# Designing a minibinder against an archaeal RNA polymerase

The target was DNA-directed RNA polymerase from Methanococcus maripaludis.

Target sequence: MGDGKCGKHEYSNINQQKVDLMIKELNEHGISVSGNNPWTIDPKQYGIKLQATWDQGSSKLYIIVTDKSFLVPCSKIWEKIDPLMKHIEGLSENEMK

Starting binder sequence: SQLLQQLLKLSLRELRRYVLRELREARKNPNIAEKYAALRILGKAVHIKEEGHVSEADEREFDAGFERTFNRDPNAAIAEIREFINNEVAAQ

Modelled complex:
């Protein structure tokens, strides 16, 4: 897994429940998630494709941008993804129910 | 560039009208160097207008992406610029 077109963002303390929540939340926002570690994340806009890879042993999730229109800045893509992932990253076991 | 600065002063609606006209003219222009220069300025104007400000990293990213797209197919670069400005106006 390289750094893609926009670098690699890393999220810590990601267990299976948080992975499941990520997939659920993305789909609820109309963002397609397919595959099984790694997952393809497709917002269906501007040619954007992302890939999420979960290392269960280290509890780390990595997200890269694999494709995008040249008109879309990387910062705009991360503005849509990072807040959700930071929120999920910070959830306690009790908050995930 | 003086043209880029003038374009950035336009409203988004005015910019769309200008860009769409210029994309039509660029499609018809057989001169590759002129086509490249025109599309690069139009793409930059649309890109910067949406962002409000652009970092050096964002500028390098744009230049690399535009170069790859144009070299693959100049008409693809035209299509991406057209789609982007049309969607941004619609999104308001």

All structures and binding outcomes here were computed, not measured.

## Around the target's Phe70 and Leu71

Let's begin with F84V, on the binder's helix 5, where Phe84 rested against the target's Tyr46, Leu71 and Val72. The variant was a far poorer predicted binder, with no reliable bound structure, so the starting design remained the running best. Valine was probably too short to cover that hydrophobic patch here.

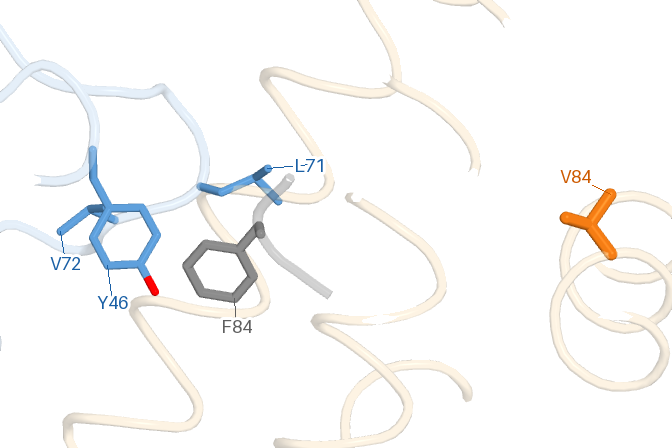
F84V overlaid on the earlier pose, with the old side chain in gray, the new one in orange, and target Tyr46, Leu71 and Val72 in blue. Each close-up shows one of several predicted models, with close polar atoms joined by dashes; the text follows the consensus of the predictions, so the two can differ.

On helix 4, F66H replaced a ring that lay against the target's Phe70. This gave a much poorer predicted binder that could not be placed with confidence. Histidine, though aromatic, is smaller and more polar, and likely made a worse partner for phenylalanine.

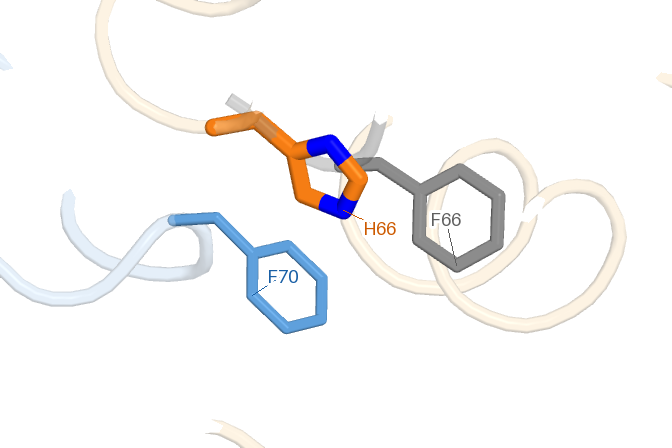
F66H beside target Phe70.

Now consider G43W, on helix 3, where the binder's glycine only grazed the target's Leu71. The result was a far poorer predicted binder, its docking uncertain. Glycine's lack of a side chain may have left room that the target's loop needed.

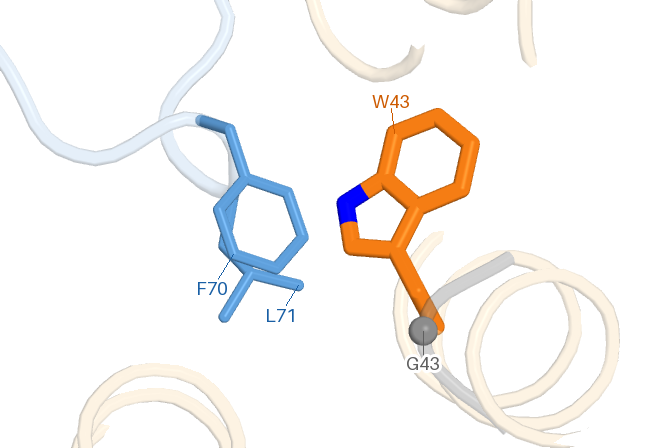
G43W overlaid on the earlier pose, with target Phe70 and Leu71.

E80R reversed a charge on helix 5, where Glu80 hydrogen-bonded to the target's Ser69 and leaned on its Phe70. It made a poorer predicted binder, without a dependable pose. Glutamate accepts hydrogen bonds whereas arginine donates them, so the link to serine may have suffered.

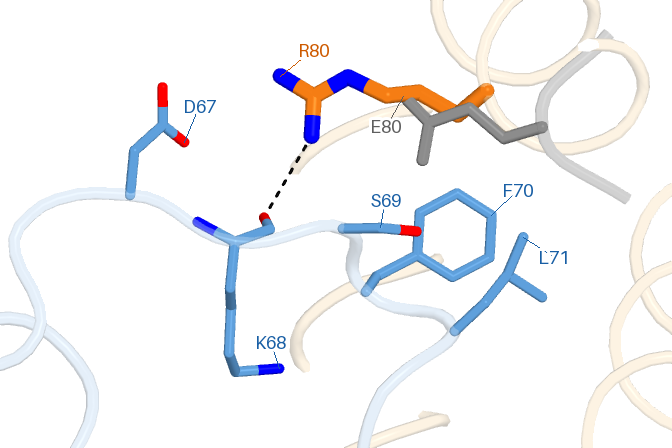
E80R with target residues Asp67 through Leu71.

The next trial, E61Y, changed a helix 4 glutamate that formed a salt bridge with the target's Lys68. The variant was a much poorer predicted binder, and no clear complex emerged. Neutral tyrosine could not preserve the charge pair, which plausibly contributed.

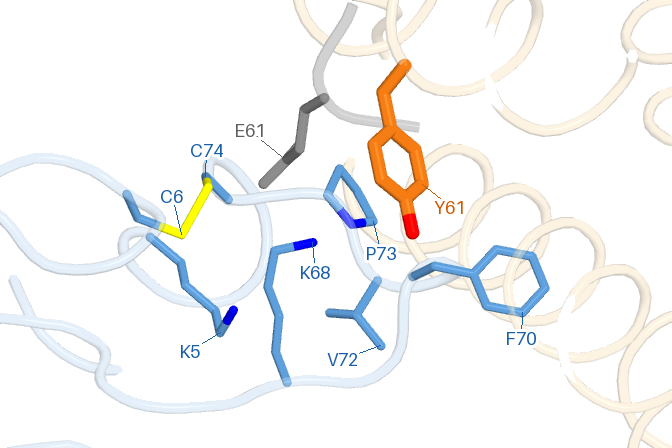
E61Y overlaid on the earlier pose, with target residues including Lys68, Pro73 and Cys74.

G43F took us back to the binder glycine that brushed the target's Leu71. It produced a poorer predicted binder, again with uncertain placement. The penalty was smaller than with tryptophan, as one might expect if both rings crowded a tight space.

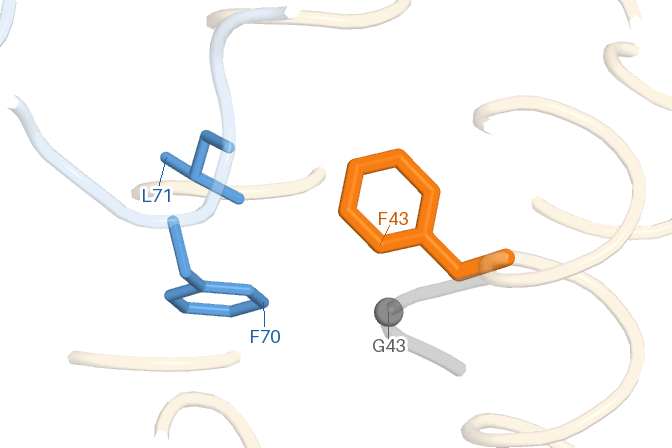
G43F near target Phe70 and Leu71.

## The rim and the neighboring core

With the starting design still the running best, N87F replaced a helix 5 asparagine that touched the target's Tyr46. It was about as good a predicted binder, and was not kept. The ring reached the target's Gln45 as well as Tyr46, and binder Phe62 picked up target Leu71, but the added contact brought no evident benefit.

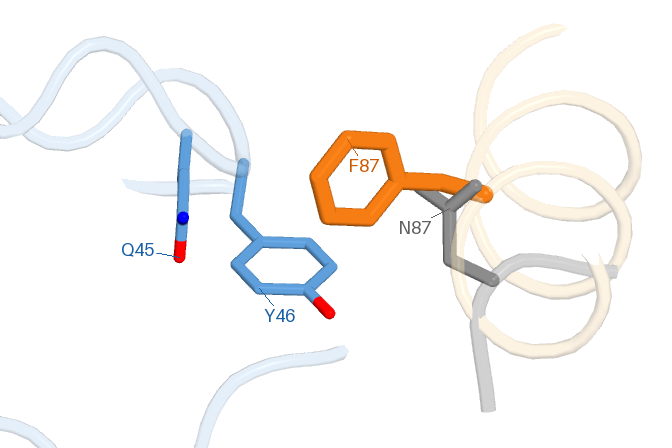
N87F beside target Gln45 and Tyr46.

D58W/E80W put tryptophans in place of two binder carboxylates. Asp58, on helix 4, skimmed the target's Pro73 and Ser75, while Glu80 engaged its Ser69 and Phe70. Together they gave a far poorer predicted binder with no trustworthy pose. Added bulk or the missing hydrogen bond could have been responsible, and neither replacement could be singled out.

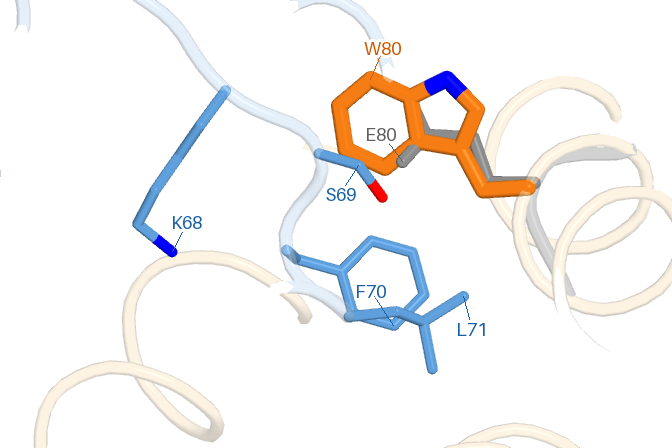
E80W overlaid on the earlier pose, with target Lys68, Ser69, Phe70 and Leu71.

In V46Y/E80I, helix 3 gave up a valine that sat against target Leu71, and helix 5 gave up the glutamate bonded to target Ser69. A poorer predicted binder resulted, its binding mode unresolved. Tyrosine may have been too large, and isoleucine's side chain could not hydrogen-bond, but the trial did not separate these effects.

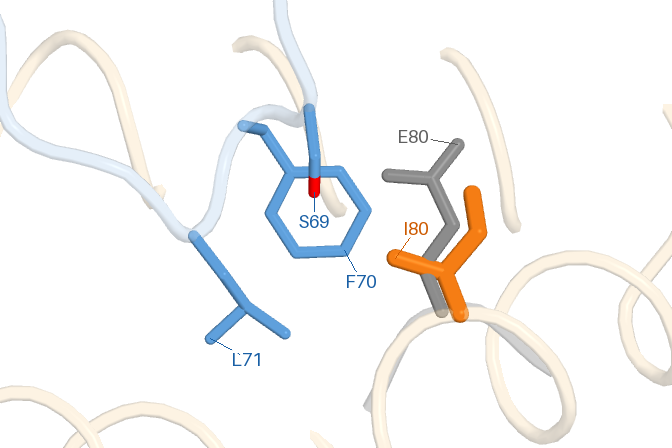
E80I with target Ser69, Phe70 and Leu71.

What about R68W? The binder's Arg68, on helix 4, lay close to another positive charge, the target's Lys5. The variant was a poorer predicted binder and lacked a convincing pose. Removing a repulsion might have been expected to help, so the contacts did not explain this one.

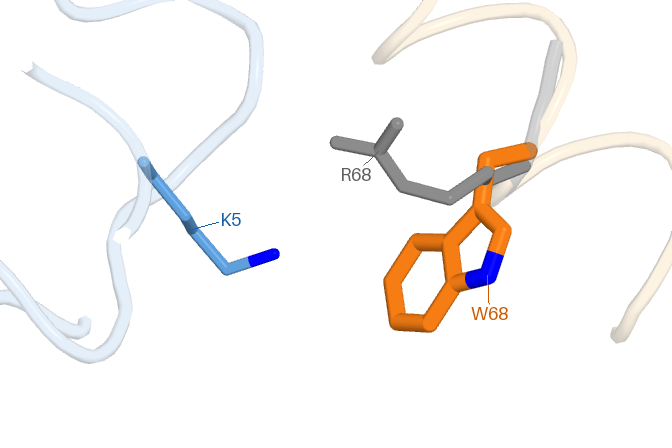
R68W overlaid on the earlier pose, near target Lys5.

F66Y/T69V altered two helix 4 residues that both pressed on the target's Phe70. The pair made a much poorer predicted binder, with no secure docking. One replacement added a hydroxyl and the other removed one, and either might have upset the fit around that ring.

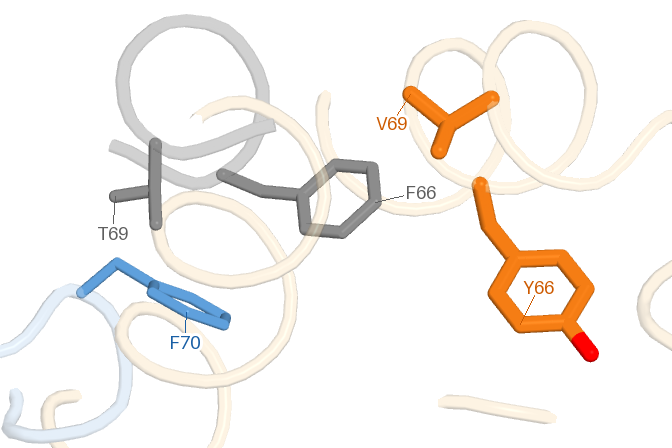
F66Y/T69V overlaid on the earlier pose, with target Phe70.

D58F changed only the binder aspartate at the fringe of the target's Pro73 and Ser75. It was an essentially unchanged predicted binder, and was set aside. Phe58 settled against target Pro73, while binder Glu80 gained contact with target Ser69 and a hydrogen bond to the backbone of Phe70. Apparently a ring could fit here without adding much.

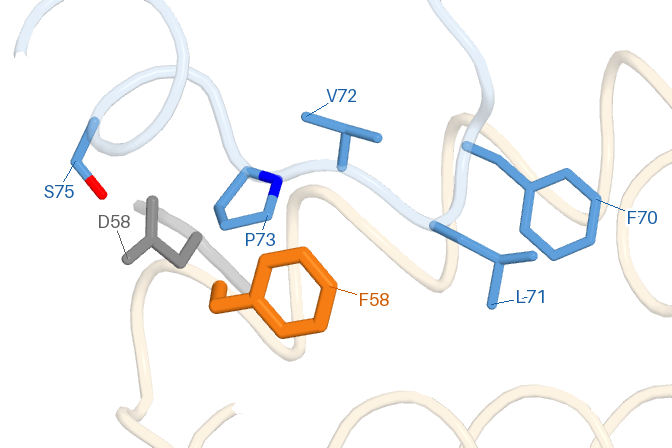
D58F with target Phe70 through Pro73, and Ser75.

Then came T69V alone, at the binder threonine beside the target's Phe70. This was a far poorer predicted binder, with no reliable complex to inspect. It was enough to account for the earlier pair's result, leaving the effect of F66Y unknown. Valine nearly matches threonine in shape, so the hydroxyl may have mattered, although no target contact showed why.

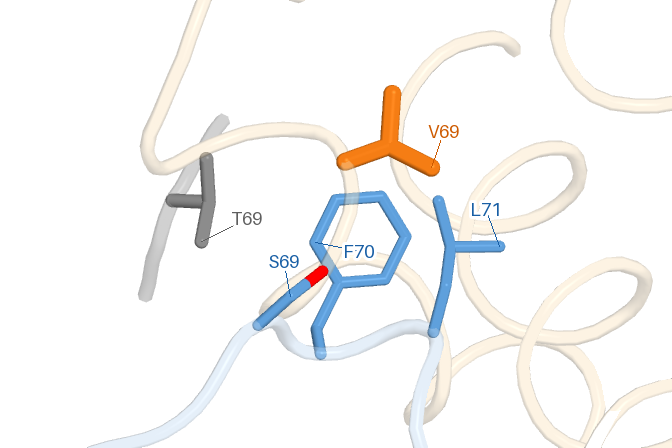
T69V overlaid on the earlier pose, with target Ser69, Phe70 and Leu71.

## Helices 3 and 5, facing the target's Pro73 and Tyr46

E50F/E51A replaced neighboring glutamates on helix 3 of the starting design. Glu50 had no consistent partner, and Glu51 touched the target's Pro73. This was a better predicted binder and became the running best.

Phe50 lay against the target's Pro73 and Lys76, while Ala51 kept the proline contact and hydrogen-bonded to that lysine through its backbone. Elsewhere, binder Asp58 gained contact with target Pro73, and binder Asn87 lost target Tyr46. Aromatic rings pack well against proline, which offered a likely explanation, but the credit belonged to the pair.

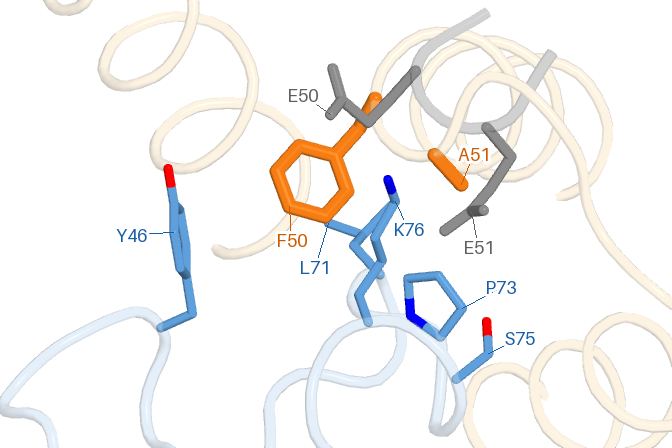
E50F/E51A with target Tyr46, Leu71, Pro73, Ser75 and Lys76.

On this new background, F84V again removed the binder ring that covered the target's Tyr46, Leu71 and Val72. This time the variant was a comparable predicted binder, though the running best kept Phe84. Val84 still reached target Tyr46 and Leu71, binder Phe50 extended to target Tyr46 and Val72, and binder Ala77 met target Phe70. Notice how the same replacement fared differently, probably because Phe50 could now cover part of the vacated patch.

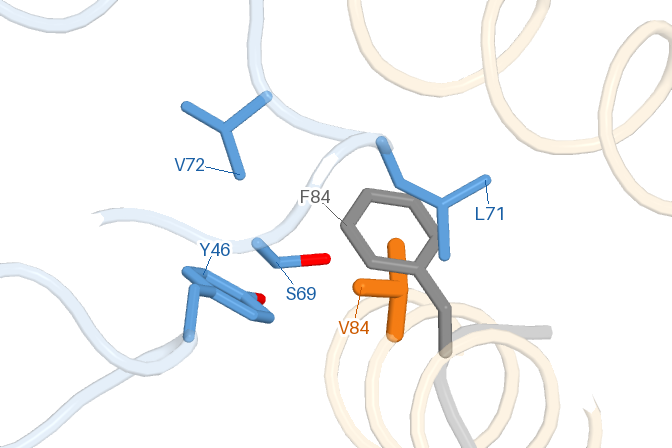
F84V with target Tyr46, Ser69, Leu71 and Val72.

N87E changed the helix 5 asparagine, which by now had no lasting contact with the target. It yielded a better predicted binder and was carried forward. Glu87 rested on the target's Tyr46 and hydrogen-bonded to its backbone. Binder Phe50 also reached target Tyr46 and Val72, and binder Glu61 shifted its packing from target Lys68 to Pro73. Phenylalanine at position 87 had made little difference, albeit on another background, so reach combined with a polar tip may have been what counted.

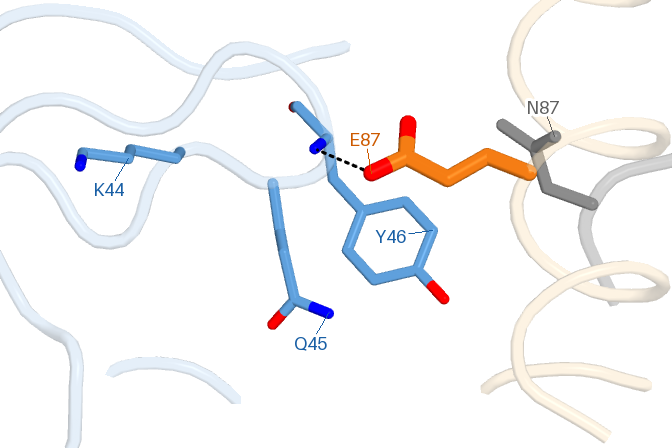
N87E beside target Lys44, Gln45 and Tyr46.

H47M replaced a helix 3 histidine that hydrogen-bonded to the backbone of the target's Leu71 and touched its Pro73. The variant was a better predicted binder and took over as the running best. Met47 nestled against both residues, and the binder's Phe62 and Ile81 gained contact with that leucine. A flexible, nonpolar side chain seemingly suited this surface well enough to outweigh the lost hydrogen bond.

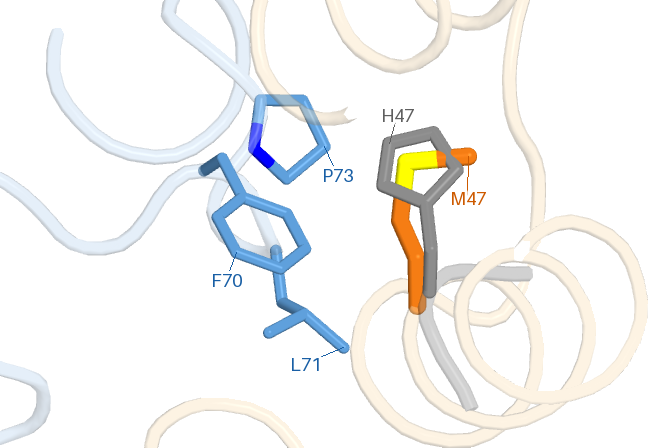
H47M with target Phe70, Leu71 and Pro73.

E80L/F84R changed two helix 5 residues. Glu80 touched the target's Ser69 and Phe70, hydrogen-bonding to the former and to the backbone of the latter, while Phe84 spanned its Tyr46, Ser69, Leu71 and Val72. The outcome was a far poorer predicted binder, which was dropped.

Leu80 kept only the contact with target Phe70, and Arg84 reached only target Tyr46 and Leu71. Binder Phe50 let go of target Tyr46 and Pro73, and binder Phe62 of target Leu71. Lost hydrogen bonds and a charge in a hydrophobic patch were both plausible causes.

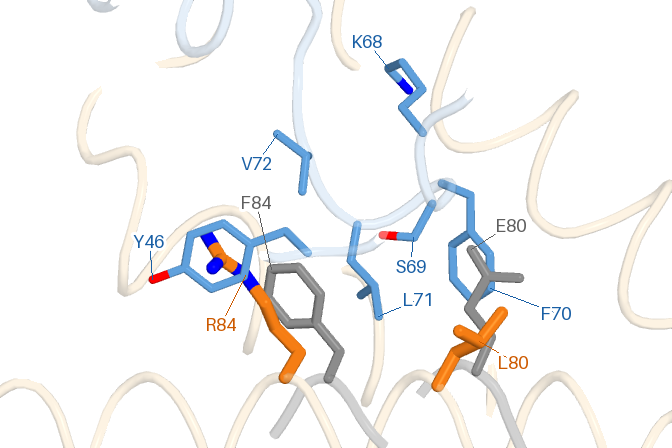
E80L/F84R with target Tyr46 and Lys68 through Val72.

## The interface as a whole

The overall best carried H47M/E50F/E51A/N87E. It was a far better predicted binder than the starting design, with a confidently modelled interface.

Final binder sequence: SQLLQQLLKLSLRELRRYVLRELREARKNPNIAEKYAALRILGKAVMIKFAGHVSEADEREFDAGFERTFNRDPNAAIAEIREFINEEVAAQ

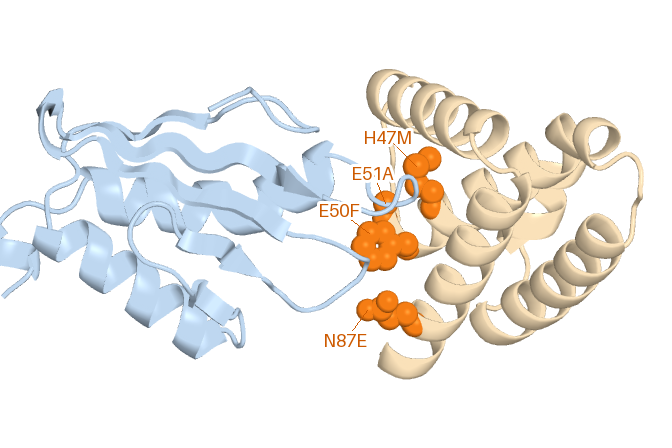
The final complex, with the target in pale blue, the binder in pale orange, and side chains that differ from the start as orange spheres.

So what did this target want? The predictions favored nonpolar cover for its loop from Phe70 to Pro73. The binder's Phe62, Phe66, Thr69 and Ile81 gathered around target Phe70, its Val46 and flexible Met47 met target Leu71, and its rings at 50 and 84 bridged the loop and target Tyr46. Phe50 was favored together with a small alanine at 51, and with that pair present, valine was tolerated at 84.

Around this core, the predictions favored binder glutamates: Glu61 for target Lys68, Glu80 for target Ser69 and the Phe70 backbone, and Glu87 for the backbone of target Tyr46. They argued against bulky rings at binder position 43, histidine at 66, tryptophan at 68 and valine at 69, and against giving up the carboxylates at 61 and 80. Arginine at 84 also looked worth avoiding, although it was tried only alongside another replacement.